The binder covered a mostly helical surface, together with an adjoining loop, on a DUF982 domain-containing protein from the Rhizobium/Agrobacterium group. It was an antibody Fv, made of a VH and a VL domain. All structures and effects on binding were computed rather than measured.

Target sequence: MHPNEICNPTEIQWQPVIVKLRGGGERTICGPLQGFEILSLHMVSPNSNICANAARCCRLALERKIPPEQARQAFIAATMDQELRAN

Starting Fv: VH: QVQLVQSGAEVKKPGSSVKVSCKASGYDFTIYLISWVRQAPGQGLEYLGIILPILGSTNYNEKFKGRVTITADKSTSTAYMELSSLRSEDTAVYYCARMDLDDDGDYHPFGVWGQGTMVTVSS VL: DVVMTQSPLSLPVTLGQPASISCRSSQSLLDSDGNNYLYWFQQRPGQSPRRLIYKASNRDSGVPDRFSGSGSGTDFTLKISRVEAEDVGVYYCMQSLGRPYTFGQGTKLEIK

Backbone model:
């Protein structure tokens, strides 16, 4: 397998999540750090309750206060039906 | 206590660049978003962009695309805003601001503000 | 970009009297979670802005209860029940539903 994008093995990881960008591209999100980035910078409504909860969970996972999988579930909920802005 | 302390006033010539610093203290600098806003004399507030310091990832107001660069130095807990190709209409007070959390743990923009940095662009 | 329009732009008020500032957005600020992503800021002369109200109607910590926010969708109001001398300054509404964050033009409150 030859992915164009490589997860950083030294970062906290979760089972990768694929998110869709405006304009048809995709991005593979490997953990709560990149999840936090997406929720904070690339969401249409970053301050909505679902996005804010997911961002909080990602921060808590980075601080090792909750399991990464809990943050992953919140991230999926926030991004499932949301448009993402291109970089 | 959360604090944002900005660099001092600057006088610049048209066509040059300015880099304003914003030193953070009292919290984990790396995981809180820092925004930049400006205010021309006698005018309203205008959003420039935002950075996530741990990754250096940014989002810019399209109006300033190509002229504004926002960076962060994790080792000094300092964010920077650089504006290039300066014009007289860039004369403004430049503010950094951090998002903060409400009692429910939700983020809100512009909760903690720096003191502002006056940038004057004149011939 | 969401356009934020304030009225009035200049508001002379007698001490102790109420004041009301309107803000209108070009798009609804009401999200599917039932919240309005509208904020109010106060900027006293010579100072940095200070957030007064978040999500249309919630006062920030330390903001006097004479300040209140109301409204939904596209029309919002900041009220000061009894204006005090320290309330002099410029008031801004702002939307955070999307980026770029955009501000109203400001309303300058003065004691007449």
């Amino acid at each position: 397998m030859h992915p164009n994008e490589i997860c950083n093995p030294t970062e906290i990881q979760w089972q990768p999540v694929i998110v869709k960008l405006r304009g048809g591209g995709e991005r593979t999100i490997c953990g709560p750090l990149q999840g936090f980035e997406i929720l904070s910078l690339h969401m249409v409504s970053p301050n909505s309750n679902i996005c804010a909860n997911a961002a909080r969970c990602c921060r808590l996972a980075l601080e090792r206060k909750i399991p990464p999988e809990q943050a992953r579930q919140a991230f999926i909920a926030a991004t499932m039906d949301q448009e993402l802005r291109a970089n | 206590q959360v604090q944002l302390v900005q660099s001092g006033a600057e006088v610049k010539k048209p066509g040059s660049s300015v880099k304003v610093s914003c030193k953070a203290s009292g919290y984990d600098f790396t995981i809180y978003l820092i925004s930049w806003v400006r205010q021309a004399p006698g005018q309203g507030l205008e959003y420039l962009g935002i950075i996530l310091p741990i990754l250096g990832s940014t989002n810019y107001n399209e109006k300033f695309k190509g002229r504004v660069t926002i960076t962060a130095d994790k080792s000094t807990s300092t964010a920077y805003m650089e504006l290039s190709s300066l014009r007289s209409e860039d004369t403004a007070v430049y503010y950094c601001a951090r998002m903060d959390l409400d009692d429910d743990g939700d983020y809100h923009p512009f909760g903690v503000w720096g003191q502002g940095t006056m940038v004057t662009v004149s011939s | 970009d969401v356009v934020m329009t304030q009225s009035p732009l200049s508001l002379p008020v007698t001490l102790g009297q109420p004041a009301s500032i309107s803000c209108r957005s070009s798009q609804s600020l009401l999200d599917s979670d039932g919240n309005n992503y509208l904020y109010w800021f106060q900027q006293r002369p010579g100072q940095s802005p200070r957030r007064l109200i978040y999500k249309a109607s919630n006062r920030d910590s330390g903001v006097p209860d004479r300040f209140s926010g109301s409204g939904s969708g596209t029309d919002f109001t900041l009220k000061i029940s009894r204006v005090e001398a320290e309330d002099v300054g410029v008031y801004y509404c702002m939307q955070s539903l999307g980026r770029p964050y955009t501000f109203g033009q400001g309303t300058k409150l003065e004691i007449k």

Numbering ran sequentially along each chain, without an antibody scheme. Binder residues are marked VH or VL, and unmarked residues belong to the target. At the start, CDR-H2 lay against L33, F36, E37 and L41, CDR-H1 and CDR-H3 reached R59, and CDR-L1 met the stretch from N47 to N49. Each mutant was made from, and compared with, the parent sequence, meaning the best design up to that point.

The first swap, VH Y107→F, took the hydroxyl off a CDR-H3 tyrosine that leaned on F36 and R59 and hydrogen-bonded to the latter. If the binder took on this swap, its engagement was predicted to be preserved, and the parent sequence stood. The phenylalanine rested against F36 and A55, so nonpolar contact may have made up for the lost bond.

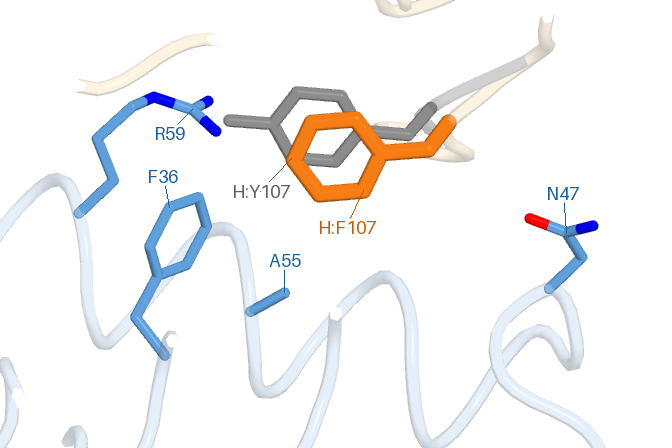
VH Y107→F beside target F36, A55 and R59, with the old side chain in gray, the new one in orange and target residues in blue. In every panel, a dashed line is a polar contact in that particular model; a bond that most other predictions lack is treated as absent in the text.

VH D106→W enlarged a CDR-H3 residue that only grazed N49, A52 and R56. With tryptophan present, the binder's hold was expected to stay about the same, and the swap was not kept. The ring lay against N49, A52 and N53, and VL S96 drew closer to N47. Covering this largely polar patch apparently brought little benefit.

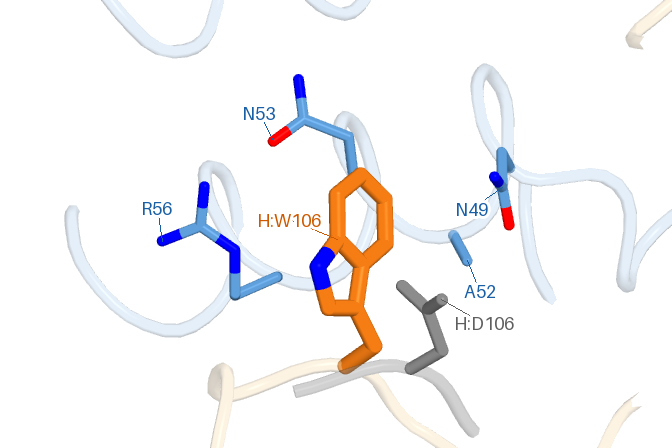
VH D106→W with target N49, A52, N53 and R56.

In CDR-H1, VH I31→F replaced an isoleucine that sat against R59. The resulting sequence was modelled to bind about as tightly as the parent sequence, which was retained. The phenylalanine touched L62 instead, while VL D33 lost its packing against N49, suggesting an even trade of contacts.

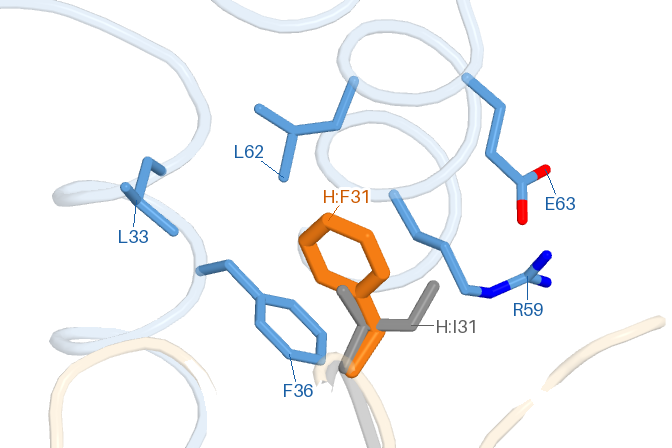
VH I31→F near target R59, L62 and E63.

VH S57→N lengthened a CDR-H2 serine that nestled against E37 and hydrogen-bonded to it. Set against the parent sequence, this mutant was far inferior in predicted binding and was dropped. It could not be placed reliably on the target. Asparagine can also donate a hydrogen bond, so the serine's small size and short reach to the carboxylate probably mattered more than polarity alone.

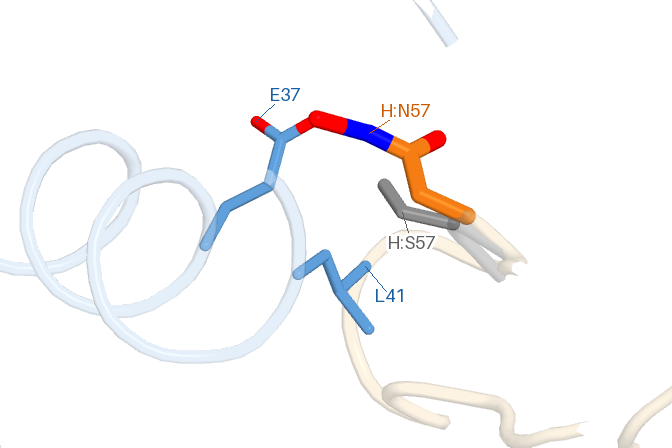
VH S57→N with target E37 and L41.

The next mutant paired VH T58→I in CDR-H2 with VL G98→M in CDR-L3, where the old residues had only brushed L41 and V44, respectively. The computed effect on binding was negative, and neither swap was kept. No dependable pose emerged. Added bulk or the loss of a flexible glycine may have disturbed a loop, but the two swaps could not be judged separately.

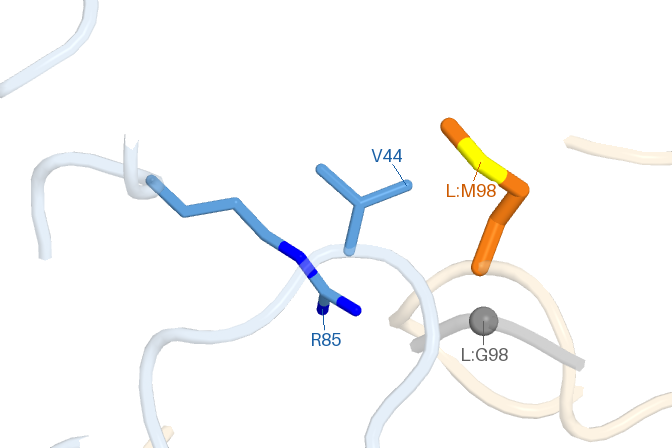
VL G98→M with target V44 and R85.

VH S57→Y put an aromatic ring in place of the serine bonded to E37. If the binder carried this tyrosine, its engagement was predicted to be severely impaired, so serine stayed. The binding geometry was uncertain. Tyrosine has a hydroxyl too, but carries it much farther from the backbone, on a ring that probably did not fit.

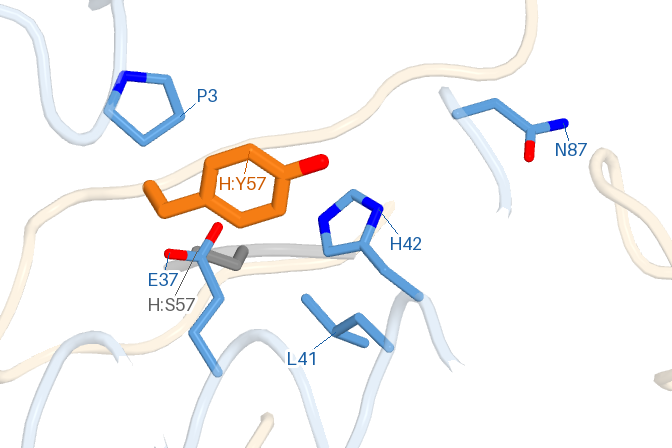
VH S57→Y among target E37, L41 and H42.

VH N59→P removed a CDR-H2 asparagine that hydrogen-bonded to the backbone of L41. With proline there, the binder's hold was expected to loosen greatly, and the mutant was set aside. Its placement was too doubtful to show new contacts. Proline cannot donate a hydrogen bond and constrains the main chain, so it may have both broken the contact and distorted this end of the loop.

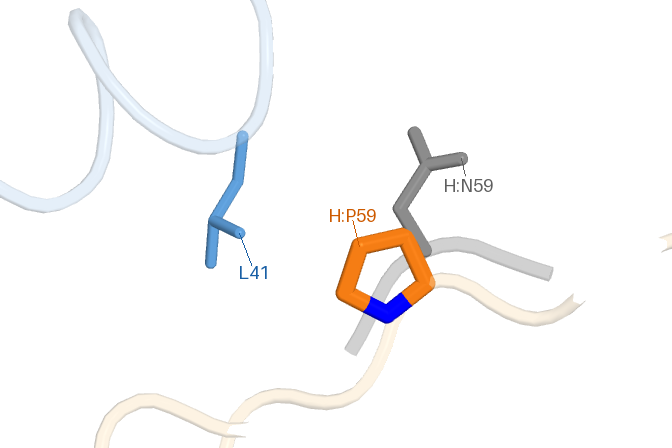
VH N59→P next to target L41.

VH S57→L came together with VL Y101→L, changing the serine at E37 and a CDR-L3 tyrosine that scarcely reached N47. The sequence containing both was predicted to bind far more loosely and was discarded. It gave no trustworthy pose. Leucine is bulkier than serine and cannot bond to a carboxylate, which made the VH swap the likelier cause given the earlier single mutants, though the VL swap may have contributed.

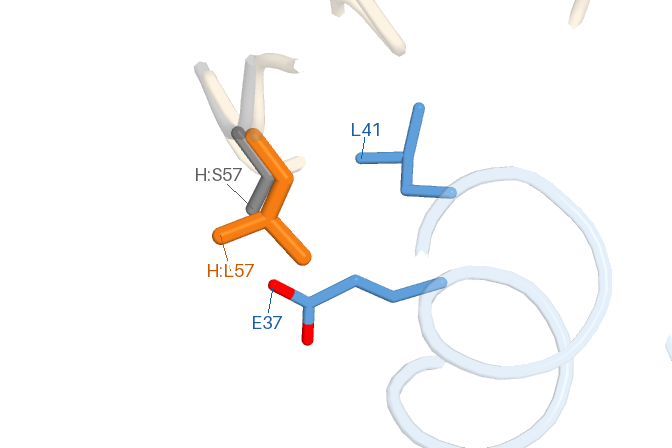
VH S57→L with target E37 and L41, the mutant laid onto the earlier design's pose.

In CDR-L1, VL Y37→V shortened a tyrosine that lay against N47 and S48 and hydrogen-bonded to the backbone of N47 and N49. Compared with the parent sequence, this mutant was superior in predicted binding, and it became the new parent sequence. Valine kept contact with N47, VL K55 gained a bond to the N47 backbone, and VH L33 settled against F36. The smaller residue may have let the Fv seat more comfortably, outweighing the bonds it gave up.

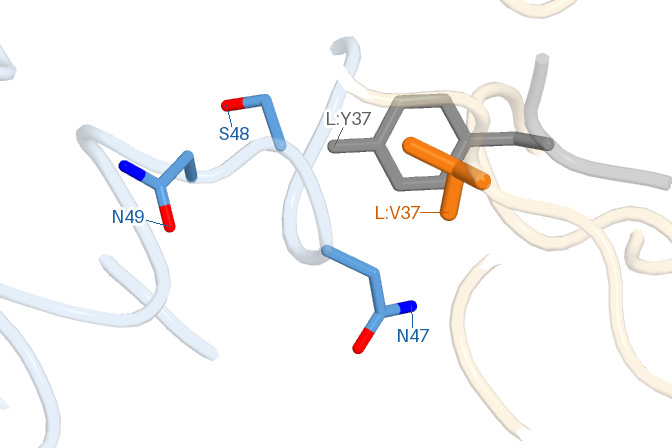
VL Y37→V with target N47, S48 and N49.

VH N59→D and VH Y107→P were then combined. In the new parent sequence, the asparagine still bonded to the L41 backbone, but the tyrosine only skimmed N47 and A52. The modelled effect on binding was neutral, and the pair was not carried forward. Aspartate formed a salt bridge with R85, proline touched A52, and VL R99 gained a bond to the L41 backbone, while VH L33 left F36. These gains and losses may have cancelled.

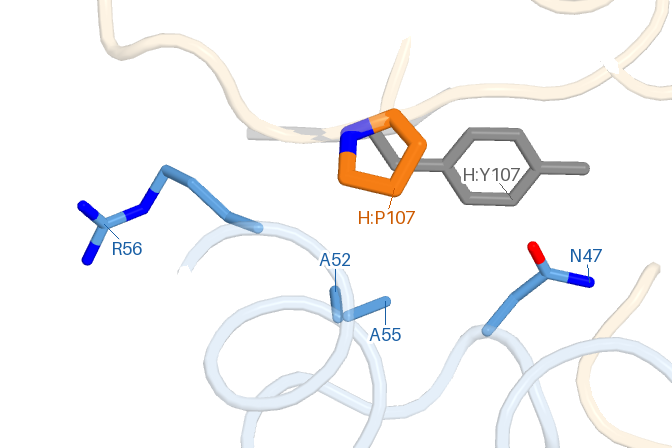
VH Y107→P with target N47, A52, A55 and R56.

VL R99→F replaced a CDR-L3 arginine that hydrogen-bonded to the backbone of S40. If the binder took on phenylalanine here, its engagement was predicted to be impaired, so arginine remained. The ring made only glancing contact with V44, and VL K55 lost its bond to the N47 backbone. A long hydrogen-bond donor seemed to suit the target's backbone carbonyls better than a nonpolar ring.

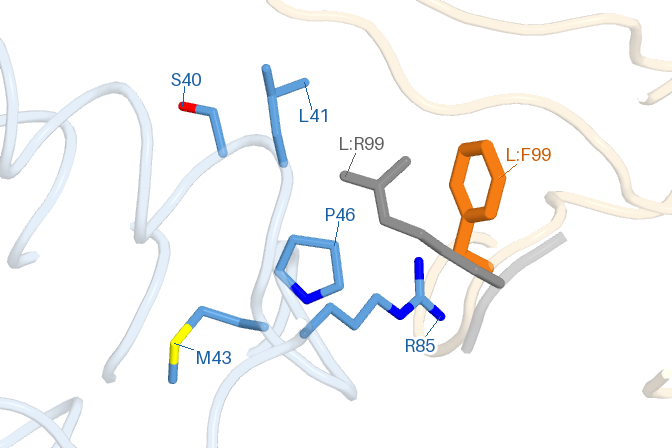
VL R99→F near target S40, L41 and M43.

VH L52→K introduced a charge where a CDR-H2 leucine pressed against F36 and E37. With lysine present, the binder's hold was expected to loosen sharply, and the swap was rejected. No reliable complex was obtained. Although E37 offered an opposite charge nearby, burying an amine beside F36 probably cost more than a salt bridge could return.

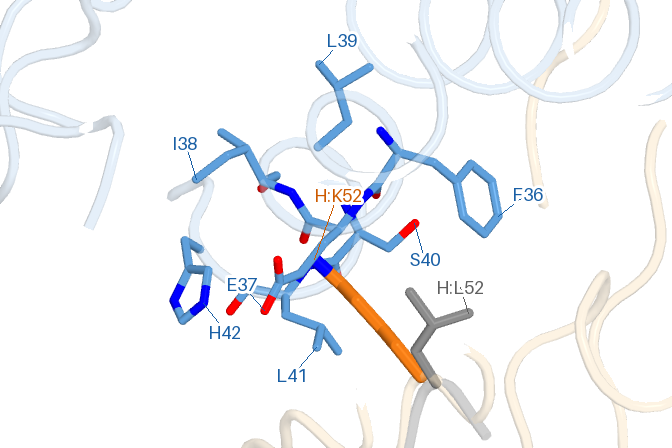
VH L52→K with target F36, E37 and their neighbours, the mutant laid onto the earlier design's pose.

VH D106→H and VH Y107→F changed adjacent CDR-H3 residues. In this parent sequence the aspartate formed a salt bridge with R56, while the tyrosine had little contact with N47 and A52. The sequence containing both swaps was predicted to bind more tightly and became the parent sequence.

The pose shifted. Histidine lay against N47 and A52 and hydrogen-bonded to N49 and the N47 backbone. Phenylalanine fitted against F36, S40 and A55, with its own backbone bonded to N47. VH L101 met F36, VH L33 moved from F36 to L41, VH N59 switched its bond from the backbone of L41 to that of N87, and VL D31 left S48. The gain plausibly came from reseating CDR-H3. The phenylalanine swap alone had been neutral, but in a different parent sequence, so neither swap could take sole credit.

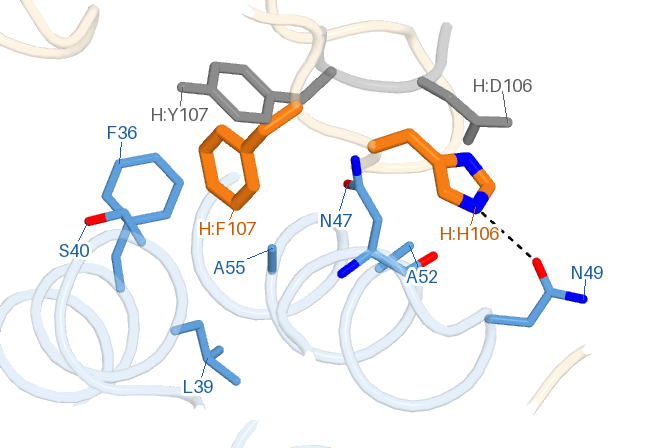
VH D106→H and VH Y107→F with target F36, S40, N47, N49, A52 and A55, the old binder laid onto the new pose.

Another mutant joined VH S57→V, at the serine bonded to E37, with VH F107→Y, at the ring now lodged against F36, S40 and A55. Set against the parent sequence, it was far inferior in computed binding and was not kept. Valine touched E37 and L41 but made no hydrogen bond. Tyrosine bonded to S40 and kept the backbone bond to N47, yet lost its packing against F36 and A55. Either swap could have hurt, although the result matched every other replacement of this serine.

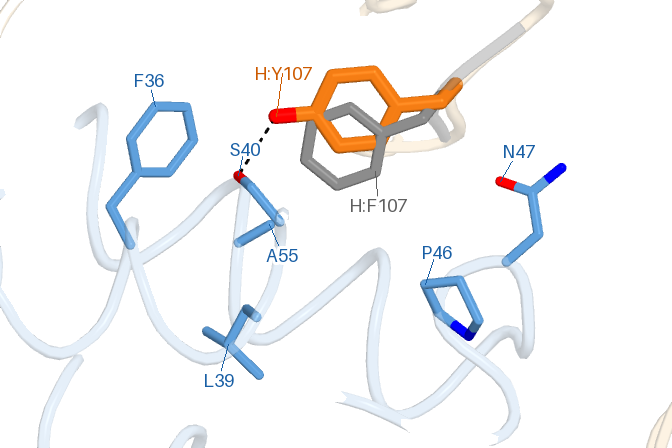
VH F107→Y with target F36, S40, N47 and A55.

VH I54→G removed a CDR-H2 side chain that rested on target L33. The predicted effect on binding was positive, and the swap was carried forward. Glycine hardly reached target E11 and L33, but CDR-H1 engaged more closely: VH Y32 and the backbone of VH I31 hydrogen-bonded to R59, and VH I31 touched L62. VH H106 lost its bond to N49. Less bulk or a more flexible turn may have let the neighbouring loop approach the helix.

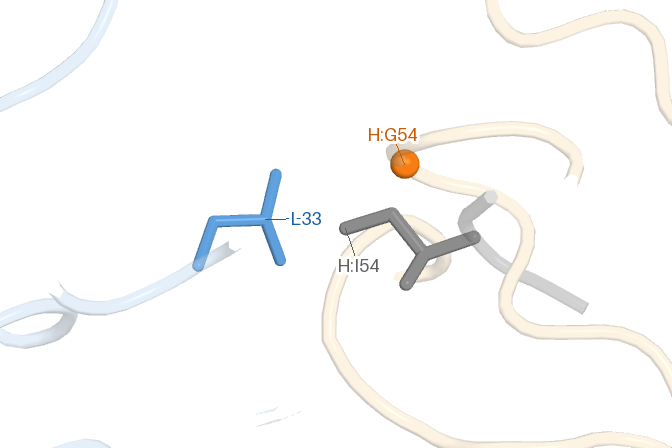
VH I54→G with target L33.

The best design overall carried VL Y37→V, VH D106→H, VH Y107→F and VH I54→G. Its predicted binding was far better than that of the starting Fv, and its interface was modelled with confidence.

Final Fv: VH: QVQLVQSGAEVKKPGSSVKVSCKASGYDFTIYLISWVRQAPGQGLEYLGIILPGLGSTNYNEKFKGRVTITADKSTSTAYMELSSLRSEDTAVYYCARMDLDDDGHFHPFGVWGQGTMVTVSS VL: DVVMTQSPLSLPVTLGQPASISCRSSQSLLDSDGNNVLYWFQQRPGQSPRRLIYKASNRDSGVPDRFSGSGSGTDFTLKISRVEAEDVGVYYCMQSLGRPYTFGQGTKLEIK

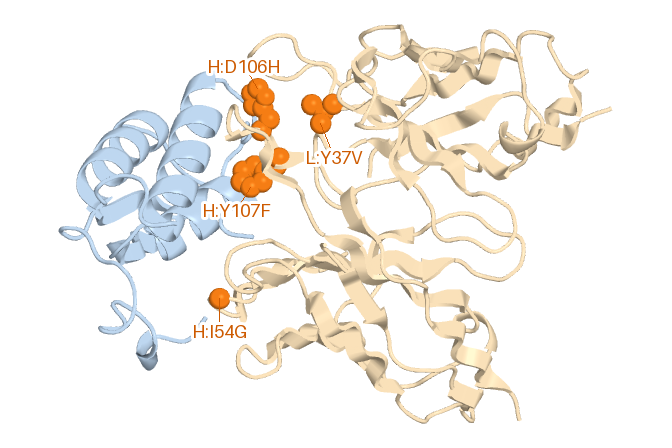
The whole final complex, with the target in pale blue, the binder in pale orange and the side chains that differ from the start as orange spheres.

The predictions favored a nonpolar centre around target F36, supplied by VH L52, VH L101 and VH F107, flanked by VH L33 on S40 and L41 and by VH L55 on target L33, Q34 and E37. Around it they favored well-placed polar groups: a small hydroxyl at VH S57 for E37, a long donor at VL R99 for the backbone at S40 or L41, and VH H106, alongside VH F107, for N47. VL D33 held the backbone of N49, while VH I31 and VH Y32 held R59. Smaller residues were preferred at VL 37 and VH 54, even at the cost of direct contacts.

By the same predictions, the changes to avoid were anything larger than serine at VH 57, lysine at VH 52, phenylalanine at VL 99, the pairing of VH T58→I with VL G98→M, and proline at VH 59, where aspartate was tolerated in a double mutant. Simply adding aromatic bulk, as phenylalanine at VH 31 or tryptophan at VH 106, brought no predicted gain.